Scientist: This site on a Sphingomonas DUF6916 domain-containing protein mixes exposed hydrophobic side chains with charged loops and backbone groups that need hydrogen-bond partners. How can a minibinder satisfy them together?

The target is: MTDTQPLPRQIKIEEFLPLVDKTFEVHCDPRNVHLTLIKAIPGRQRAFDDRPPFTLIFHSTPDILLVDGLYVMKSAGFGPDSIFIAPTVAAPGAAPGYYYQAVFN

The starting binder is: SEDDDELIMAAIEKGQGYTSHIKELPDGTVELYMYFNLRNRRIPVRATITPRGFRIRFVRVPPDISPRLLERVREVVSEKAEKVRRYYFGR

A model of the two together, with the target as the first chain:
Amino acid sequence: MTDTQPLPRQIKIEEFLPLVDKTFEVHCDPRNVHLTLIKAIPGRQRAFDDRPPFTLIFHSTPDILLVDGLYVMKSAGFGPDSIFIAPTVAAPGAAPGYYYQAVFN
Amino acid sequence: SEDDDELIMAAIEKGQGYTSHIKELPDGTVELYMYFNLRNRRIPVRATITPRGFRIRFVRVPPDISPRLLERVREVVSEKAEKVRRYYFGR
């Protein structure tokens, strides 16, 4: 069978670099929540990779705790689009709250 | 569950939920290891790559995983394996 389905768009780090320190709305039940994008970290691109890999780090205030999952997220100039995020450890000395990563390969 | 497998496939479509690394063997073959790890599913996959092509092996498969997710994982590993093959052995 020939695969004629359109491929999903390729999300790139350049979409997030201007949004560092900005708020993302995260669509959740019963209410949407907000995360701040605090880092967009380029990874090492290998010659056979189509997209440079990268990692996003998001932060929430302590009253918001998300489980790992695929969430519709949006900010100025981004989305709405689905991004998988998972809890990660805070850096030493980090502000209170919870931290999440989204890893793109 | 099937709902979890659909979420996993959606994440994989965005390039999320897996890592990969390359090992060059002394005999000139190249191994590609891809580890899919989402929603507590862990799917380790190895591709053995030569100038003529590649062969994919699932190292272990959870018994209740959907055929659709397995096929999608195979497709993703195959796409990467062919790019790796062309880089090391072709044009």

Colleague: Binder mutations offer clues, with each variant compared against the best design so far. All structures and changes in binding here are computed, not measured.

Scientist: Does the Lys14Tyr/Asn37Leu variant enhance binding?

Colleague: No, it reduces predicted binding. In the binder's first helix, Tyr14 lies against target Pro8, Leu70 and Ser82, but gives up lysine's salt bridge to target Asp81. Leu37, on the second strand, only grazes target Phe84, which binder Leu38 stops touching.

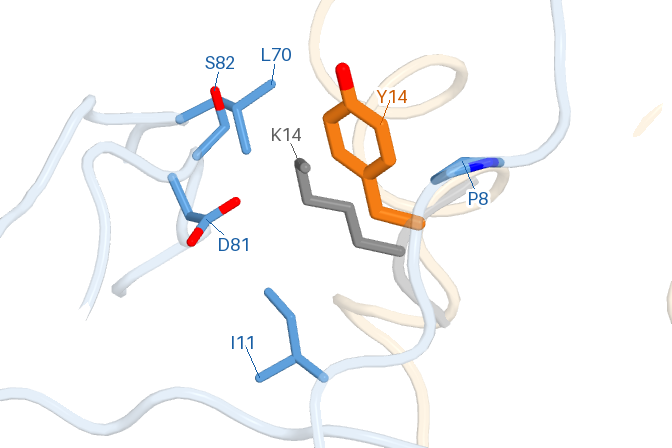
Lys14Tyr near target Pro8, Leu70 and Asp81, with the old side chain gray, the new one orange and target residues blue. These views use one predicted model apiece and draw its polar contacts as dashes; the text follows the consensus of the predictions, so the two can differ.

Scientist: What's the effect of Glu13Lys/Arg39Glu?

Colleague: Negative, and strongly so in the prediction. Lys13 has no steady partner. In a binder loop, position 39 switches its hydrogen bond from the backbone of target Asp68 to that of Leu70. Placing a carboxylate near that aspartate may be costly.

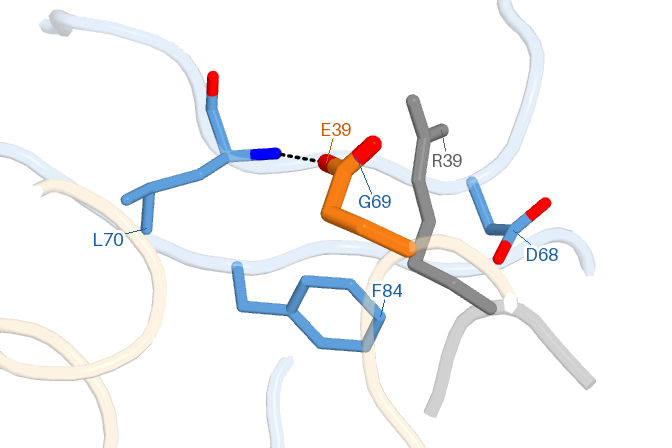
Arg39Glu near target Asp68 and Leu70.

Scientist: Does Gln16Tyr/Tyr87His weaken the interaction?

Colleague: Yes, the predicted interaction weakens greatly, with no reliable pose. The binder's loop residue Gln16 normally hydrogen-bonds to target Phe84's backbone and rests against Phe84 and Phe104. Its Tyr87, in the second helix, covers target Ala47 and Phe48. Either loss could matter.

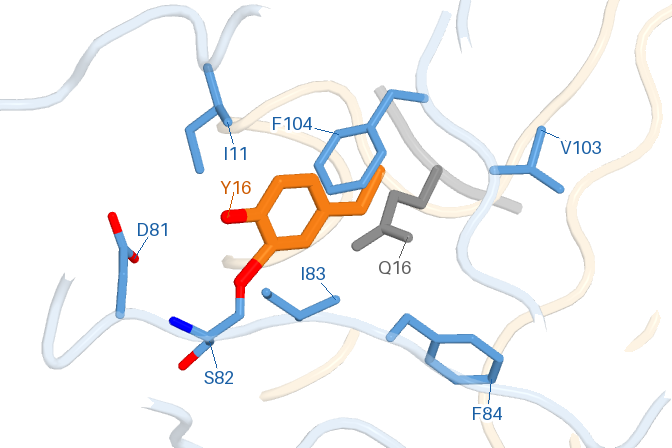
Gln16Tyr near target Phe84 and Phe104.

Scientist: Does binding survive Lys14Phe/Tyr18Thr/Lys80Met intact?

Colleague: No, predicted binding falls sharply and the pose is uncertain. The mutations remove the lysines' salt bridges to target Asp81 and Asp49, and the first-strand ring that lies against target Asn105.

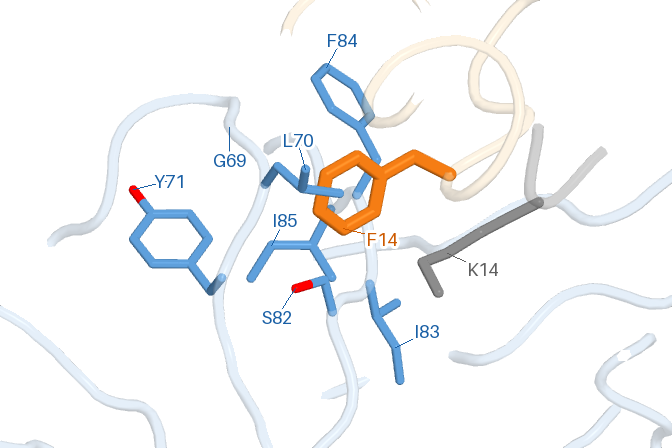
Lys14Phe, laid onto the earlier pose, near target Leu70, Ser82 and Phe84.

Scientist: Does Lys14Asn/Gln16Tyr/Gly17Asp enhance binding?

Colleague: No, it greatly reduces predicted binding, leaving no dependable pose. Besides replacing Lys14 and Gln16, it puts a charge where the binder's glycine brushes target Val103, a probably unwelcoming spot.

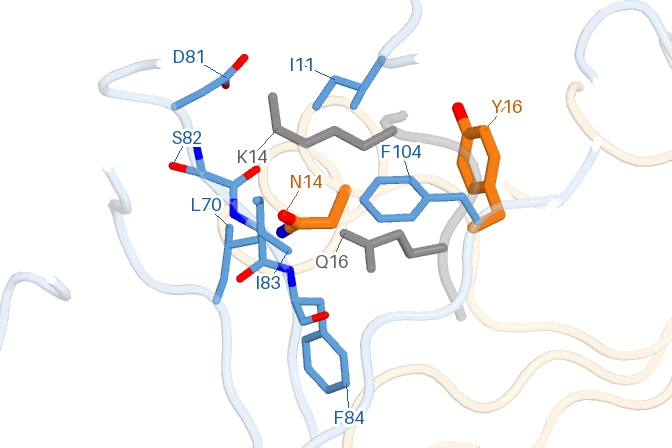
Gln16Tyr and Lys14Asn, laid onto the earlier pose, near target Asp81, Phe84 and Phe104.

Scientist: What effect does Gln16Tyr/Leu38Arg have?

Colleague: A strongly negative one, with no trustworthy pose predicted. Both original residues touch target Phe84, so this disturbs polar and hydrophobic contacts at once.

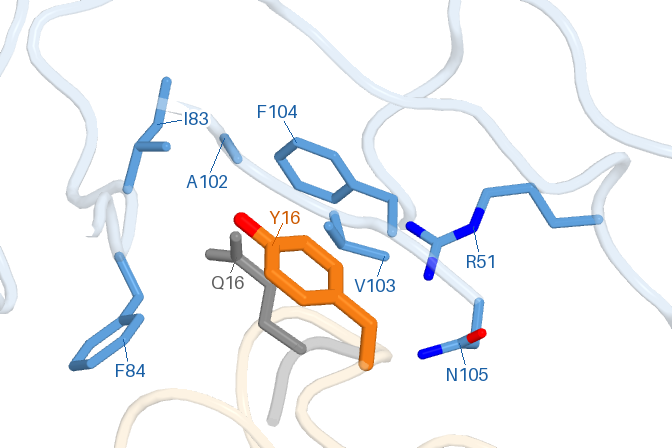
Gln16Tyr, laid onto the earlier pose, near target Phe84, Val103 and Phe104.

Scientist: Does Lys80Leu/Lys83Trp/Val84Met weaken the interaction?

Colleague: Yes, severely in the prediction, and placement becomes unreliable. On the binder's second helix, the lysines pair with target Asp49 and Asp50 while valine meets target Phe48. Hydrophobic replacements cannot offset those negative charges, which may explain it.

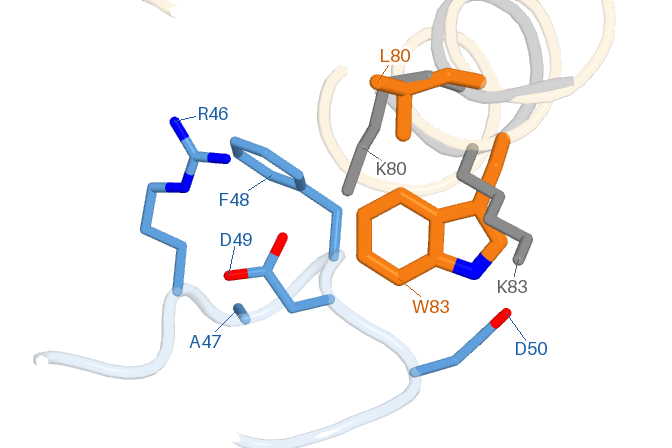
Lys83Trp and Lys80Leu, laid onto the earlier pose, near target Phe48, Asp49 and Asp50.

Scientist: Does binding survive Ile22Ser/Arg39Asn?

Colleague: No, it is expected to weaken drastically, with no clear pose. Serine lacks the hydrophobic bulk that the first-strand isoleucine sets against target Phe48, and asparagine may be too short to reach target Asp68's backbone.

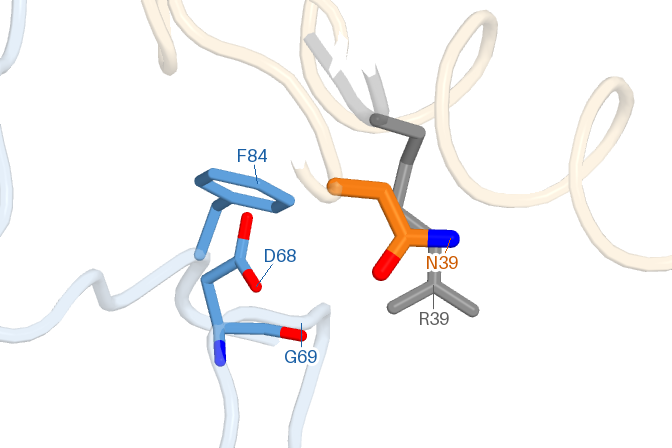
Arg39Asn near target Asp68 and Phe84.

Scientist: Does Glu13Gln/Gln16Lys/Leu38Phe enhance binding?

Colleague: No, predicted binding drops steeply and the pose is unresolved. Binder Glu13 hardly touches the target, so I suspect the added charge and bulk beside target Phe84.

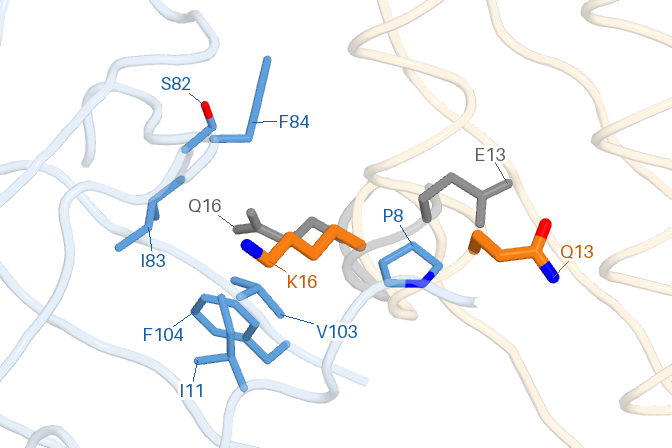
Gln16Lys and Glu13Gln, laid onto the earlier pose, near target Pro8, Phe84 and Phe104.

Scientist: What's the effect of Met9Glu/Lys14Tyr/Thr19Glu?

Colleague: Positive, by prediction, making this the best design so far. Tyr14 now lies along target Pro8, Arg9 and Gln10, and binder Glu6, Leu7 and Ala10 gain contacts with the same N-terminal stretch. That may outweigh the lost salt bridge. Glu9 has no steady contact and Glu19 only faint ones. Tyrosine also appears in the weaker first variant, so context evidently matters.

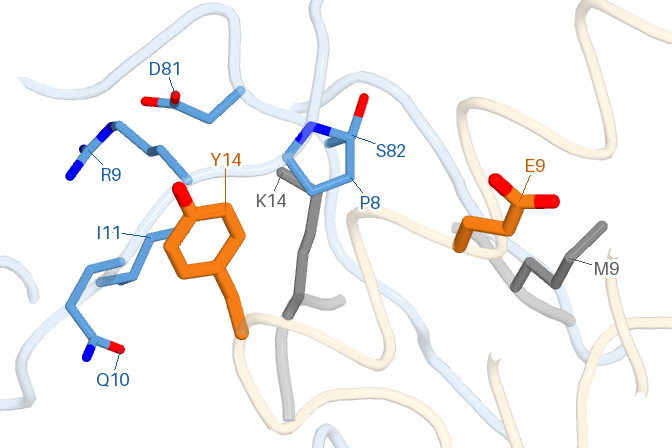
Lys14Tyr and Met9Glu, with target Pro8, Arg9 and Gln10.

Scientist: On that new background, does Leu7Phe/Gln16Tyr/Lys80Leu weaken the interaction?

Colleague: Yes, the modelled loss is large, without a credible pose. It replaces the leucine touching target Gln5 and Leu7, the glutamine now bonding to the backbone of target Ser82 and Phe84, and the lysine paired with target Asp49.

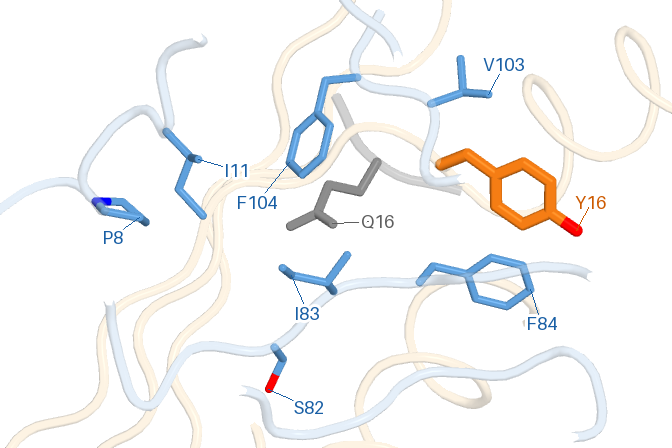
Gln16Tyr near target Ser82, Phe84 and Phe104.

Scientist: Does binding come through Gln16Met/Ile22Val/Lys83Leu intact?

Colleague: No, predicted binding is far weaker. Met16 nestles against target Ile83, Phe84 and Phe104 but cannot make the amide's hydrogen bonds. Val22 still meets target Phe48, while Leu83 forfeits the salt bridge to target Asp50. Hydrophobic contact seems a poor substitute for those polar links, though first-helix contacts with the target's N-terminal stretch go too.

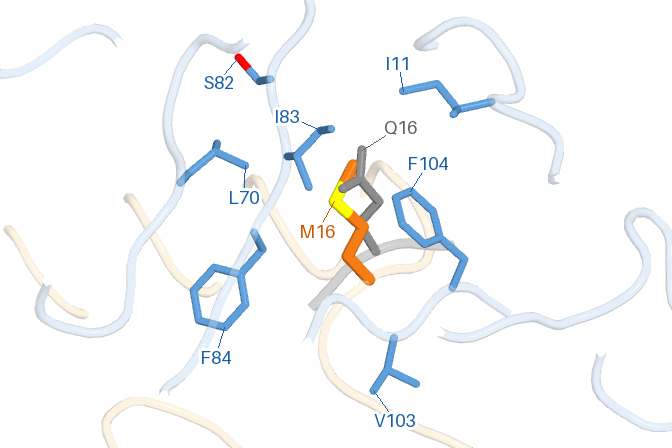
Gln16Met near target Ile83, Phe84 and Phe104.

Scientist: Does Gly15Pro/Gln16Asn enhance binding?

Colleague: No, it sharply reduces predicted binding, and no pose is convincing. The glycine's backbone hydrogen-bonds to target Asn105. Proline restricts the loop and lacks a backbone NH, while asparagine keeps glutamine's amide but shortens its reach.

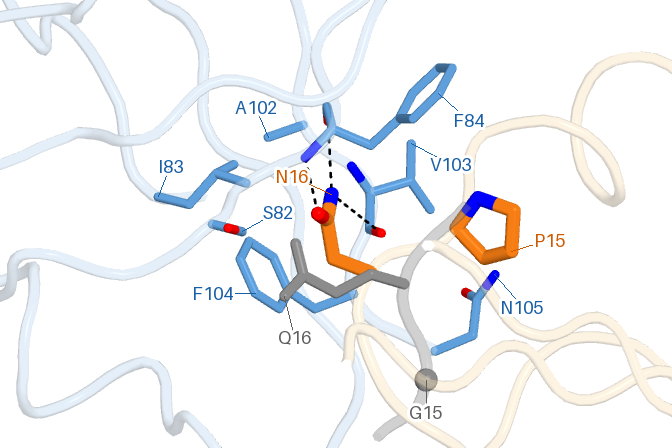
Gln16Asn and Gly15Pro near target Ser82, Phe84 and Asn105.

Scientist: What's the effect of Glu6Arg/Ser20Ile/Lys23Arg?

Colleague: Positive in the prediction, so all three carry forward. On the first strand, Ile20 trades serine's hydrogen bond with target Arg46 for packing against target Asn105. Binder Lys80 no longer sits close to that arginine, perhaps easing repulsion. Arg6 only skims target Leu7 and Arg23 has no steady contact, but no mutation can be credited alone.

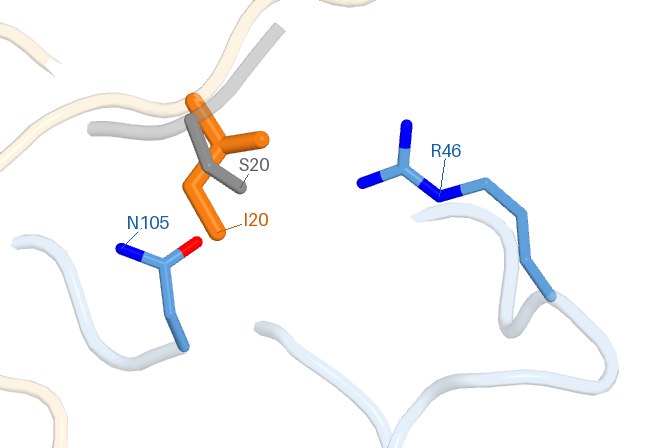
Ser20Ile with target Arg46 and Asn105.

Scientist: Does Leu7Trp/Ala10Tyr/Arg39Lys weaken the interaction?

Colleague: Yes, the computed interaction weakens. Trp7 keeps target Gln5 and Leu7 and adds Leu70, Tyr10 still meets target Pro8, and Lys39 loses only contacts that are by now faint. The contacts don't explain this decline.

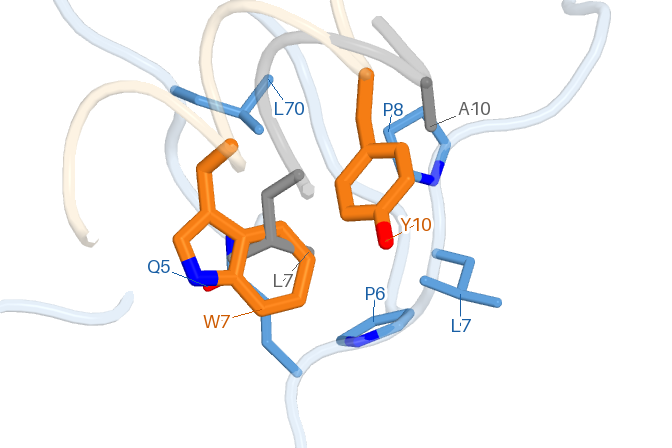
Leu7Trp and Ala10Tyr near target Gln5, Leu7, Pro8 and Leu70.

Scientist: Does binding survive Arg6Met/Leu7Tyr/Gly15Ala intact?

Colleague: No, it weakens greatly in the prediction, with the pose in doubt. A ring replaces the leucine beside the target's N-terminal stretch, and even alanine's methyl might disturb the backbone hydrogen bond to target Asn105.

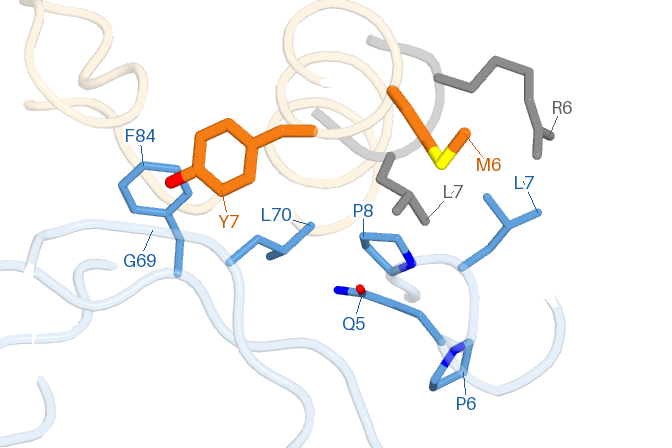
Leu7Tyr and Arg6Met, laid onto the earlier pose, near target Gln5, Leu7 and Pro8.

Scientist: Does Asn37Leu/Glu79Arg enhance binding?

Colleague: Yes, it enhances predicted binding, and both are kept. Where asparagine only grazes target Phe84, Leu37 settles against it, a natural hydrophobic match, although the same mutation makes little contact in the weaker first variant. Arg79 has no steady partner but might help electrostatically near the target's acidic loop. Binder Arg6 gains packing with target Leu7, while Ile20 loses its own with target Asn105.

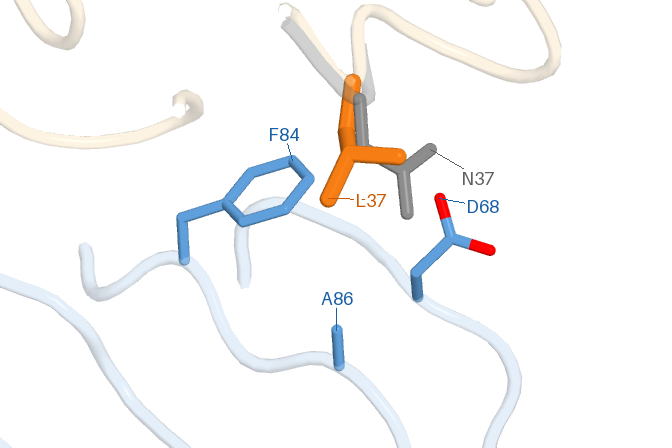
Asn37Leu near target Asp68, Phe84 and Ala86.

Scientist: And the effect of Leu7Phe/Glu19Asp/Tyr88Thr?

Colleague: Strongly negative, as modelled. Phe7 contacts target Phe84 instead of Gln5 and Leu7, and binder Arg6, Ala10 and Ala11 lose their hold on the N-terminal stretch, suggesting a shifted helix. Positions 19 and 88 have at most slight contacts before or after.

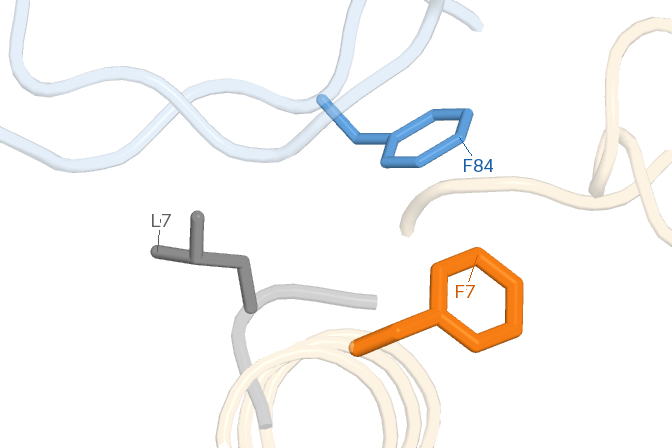
Leu7Phe with target Phe84, the old binder laid onto the new pose.

Scientist: Which design comes out best overall?

Colleague: The one carrying Glu6Arg/Met9Glu/Lys14Tyr/Thr19Glu/Ser20Ile/Lys23Arg/Asn37Leu/Glu79Arg. It is predicted to bind far better than the starting binder, with a confidently modelled interface.

Its sequence is: SEDDDRLIEAAIEYGQGYEIHIRELPDGTVELYMYFLLRNRRIPVRATITPRGFRIRFVRVPPDISPRLLERVREVVSRKAEKVRRYYFGR

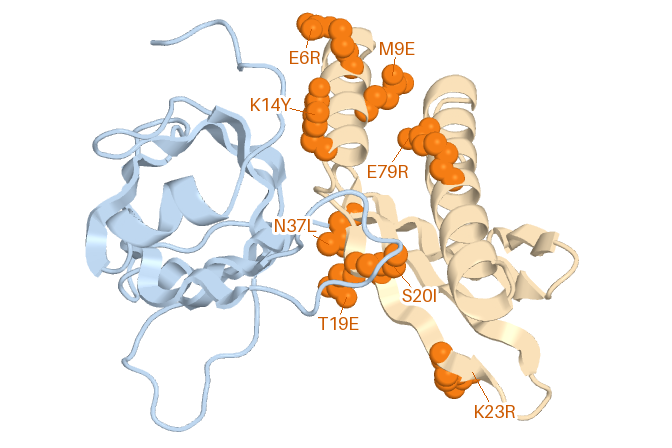
The whole final complex, with the target pale blue, the binder pale orange and side chains that differ from the start as orange spheres.

Scientist: So what does this target want from a binder?

Colleague: At the center, the predictions favor binder Gly15 and Tyr18 hydrogen-bonding through their backbones to target Asn105, with Gln16's amide reaching the backbone of target Ser82 and Phe84. Nearby, they favor hydrophobic Leu37 against target Phe84, and binder Arg42 paired with target Asp68. Along the target's N-terminal stretch, they favor the binder's aliphatic Leu7, small Ala10 and Ala11, and aromatic Tyr14.

Target Phe48 suits hydrophobic cover from binder Ile22, Val84 and Tyr87. The loop around it suits lysines, with binder Lys80 bonding to Phe48's backbone and Lys83 pairing with target Asp50.

The predictions disfavor replacing binder Gly15, Gln16 or Arg39, putting an aromatic ring at position 7, and making positions 80 or 83 hydrophobic. Every mutation comes with others, so these preferences are inferences from combinations.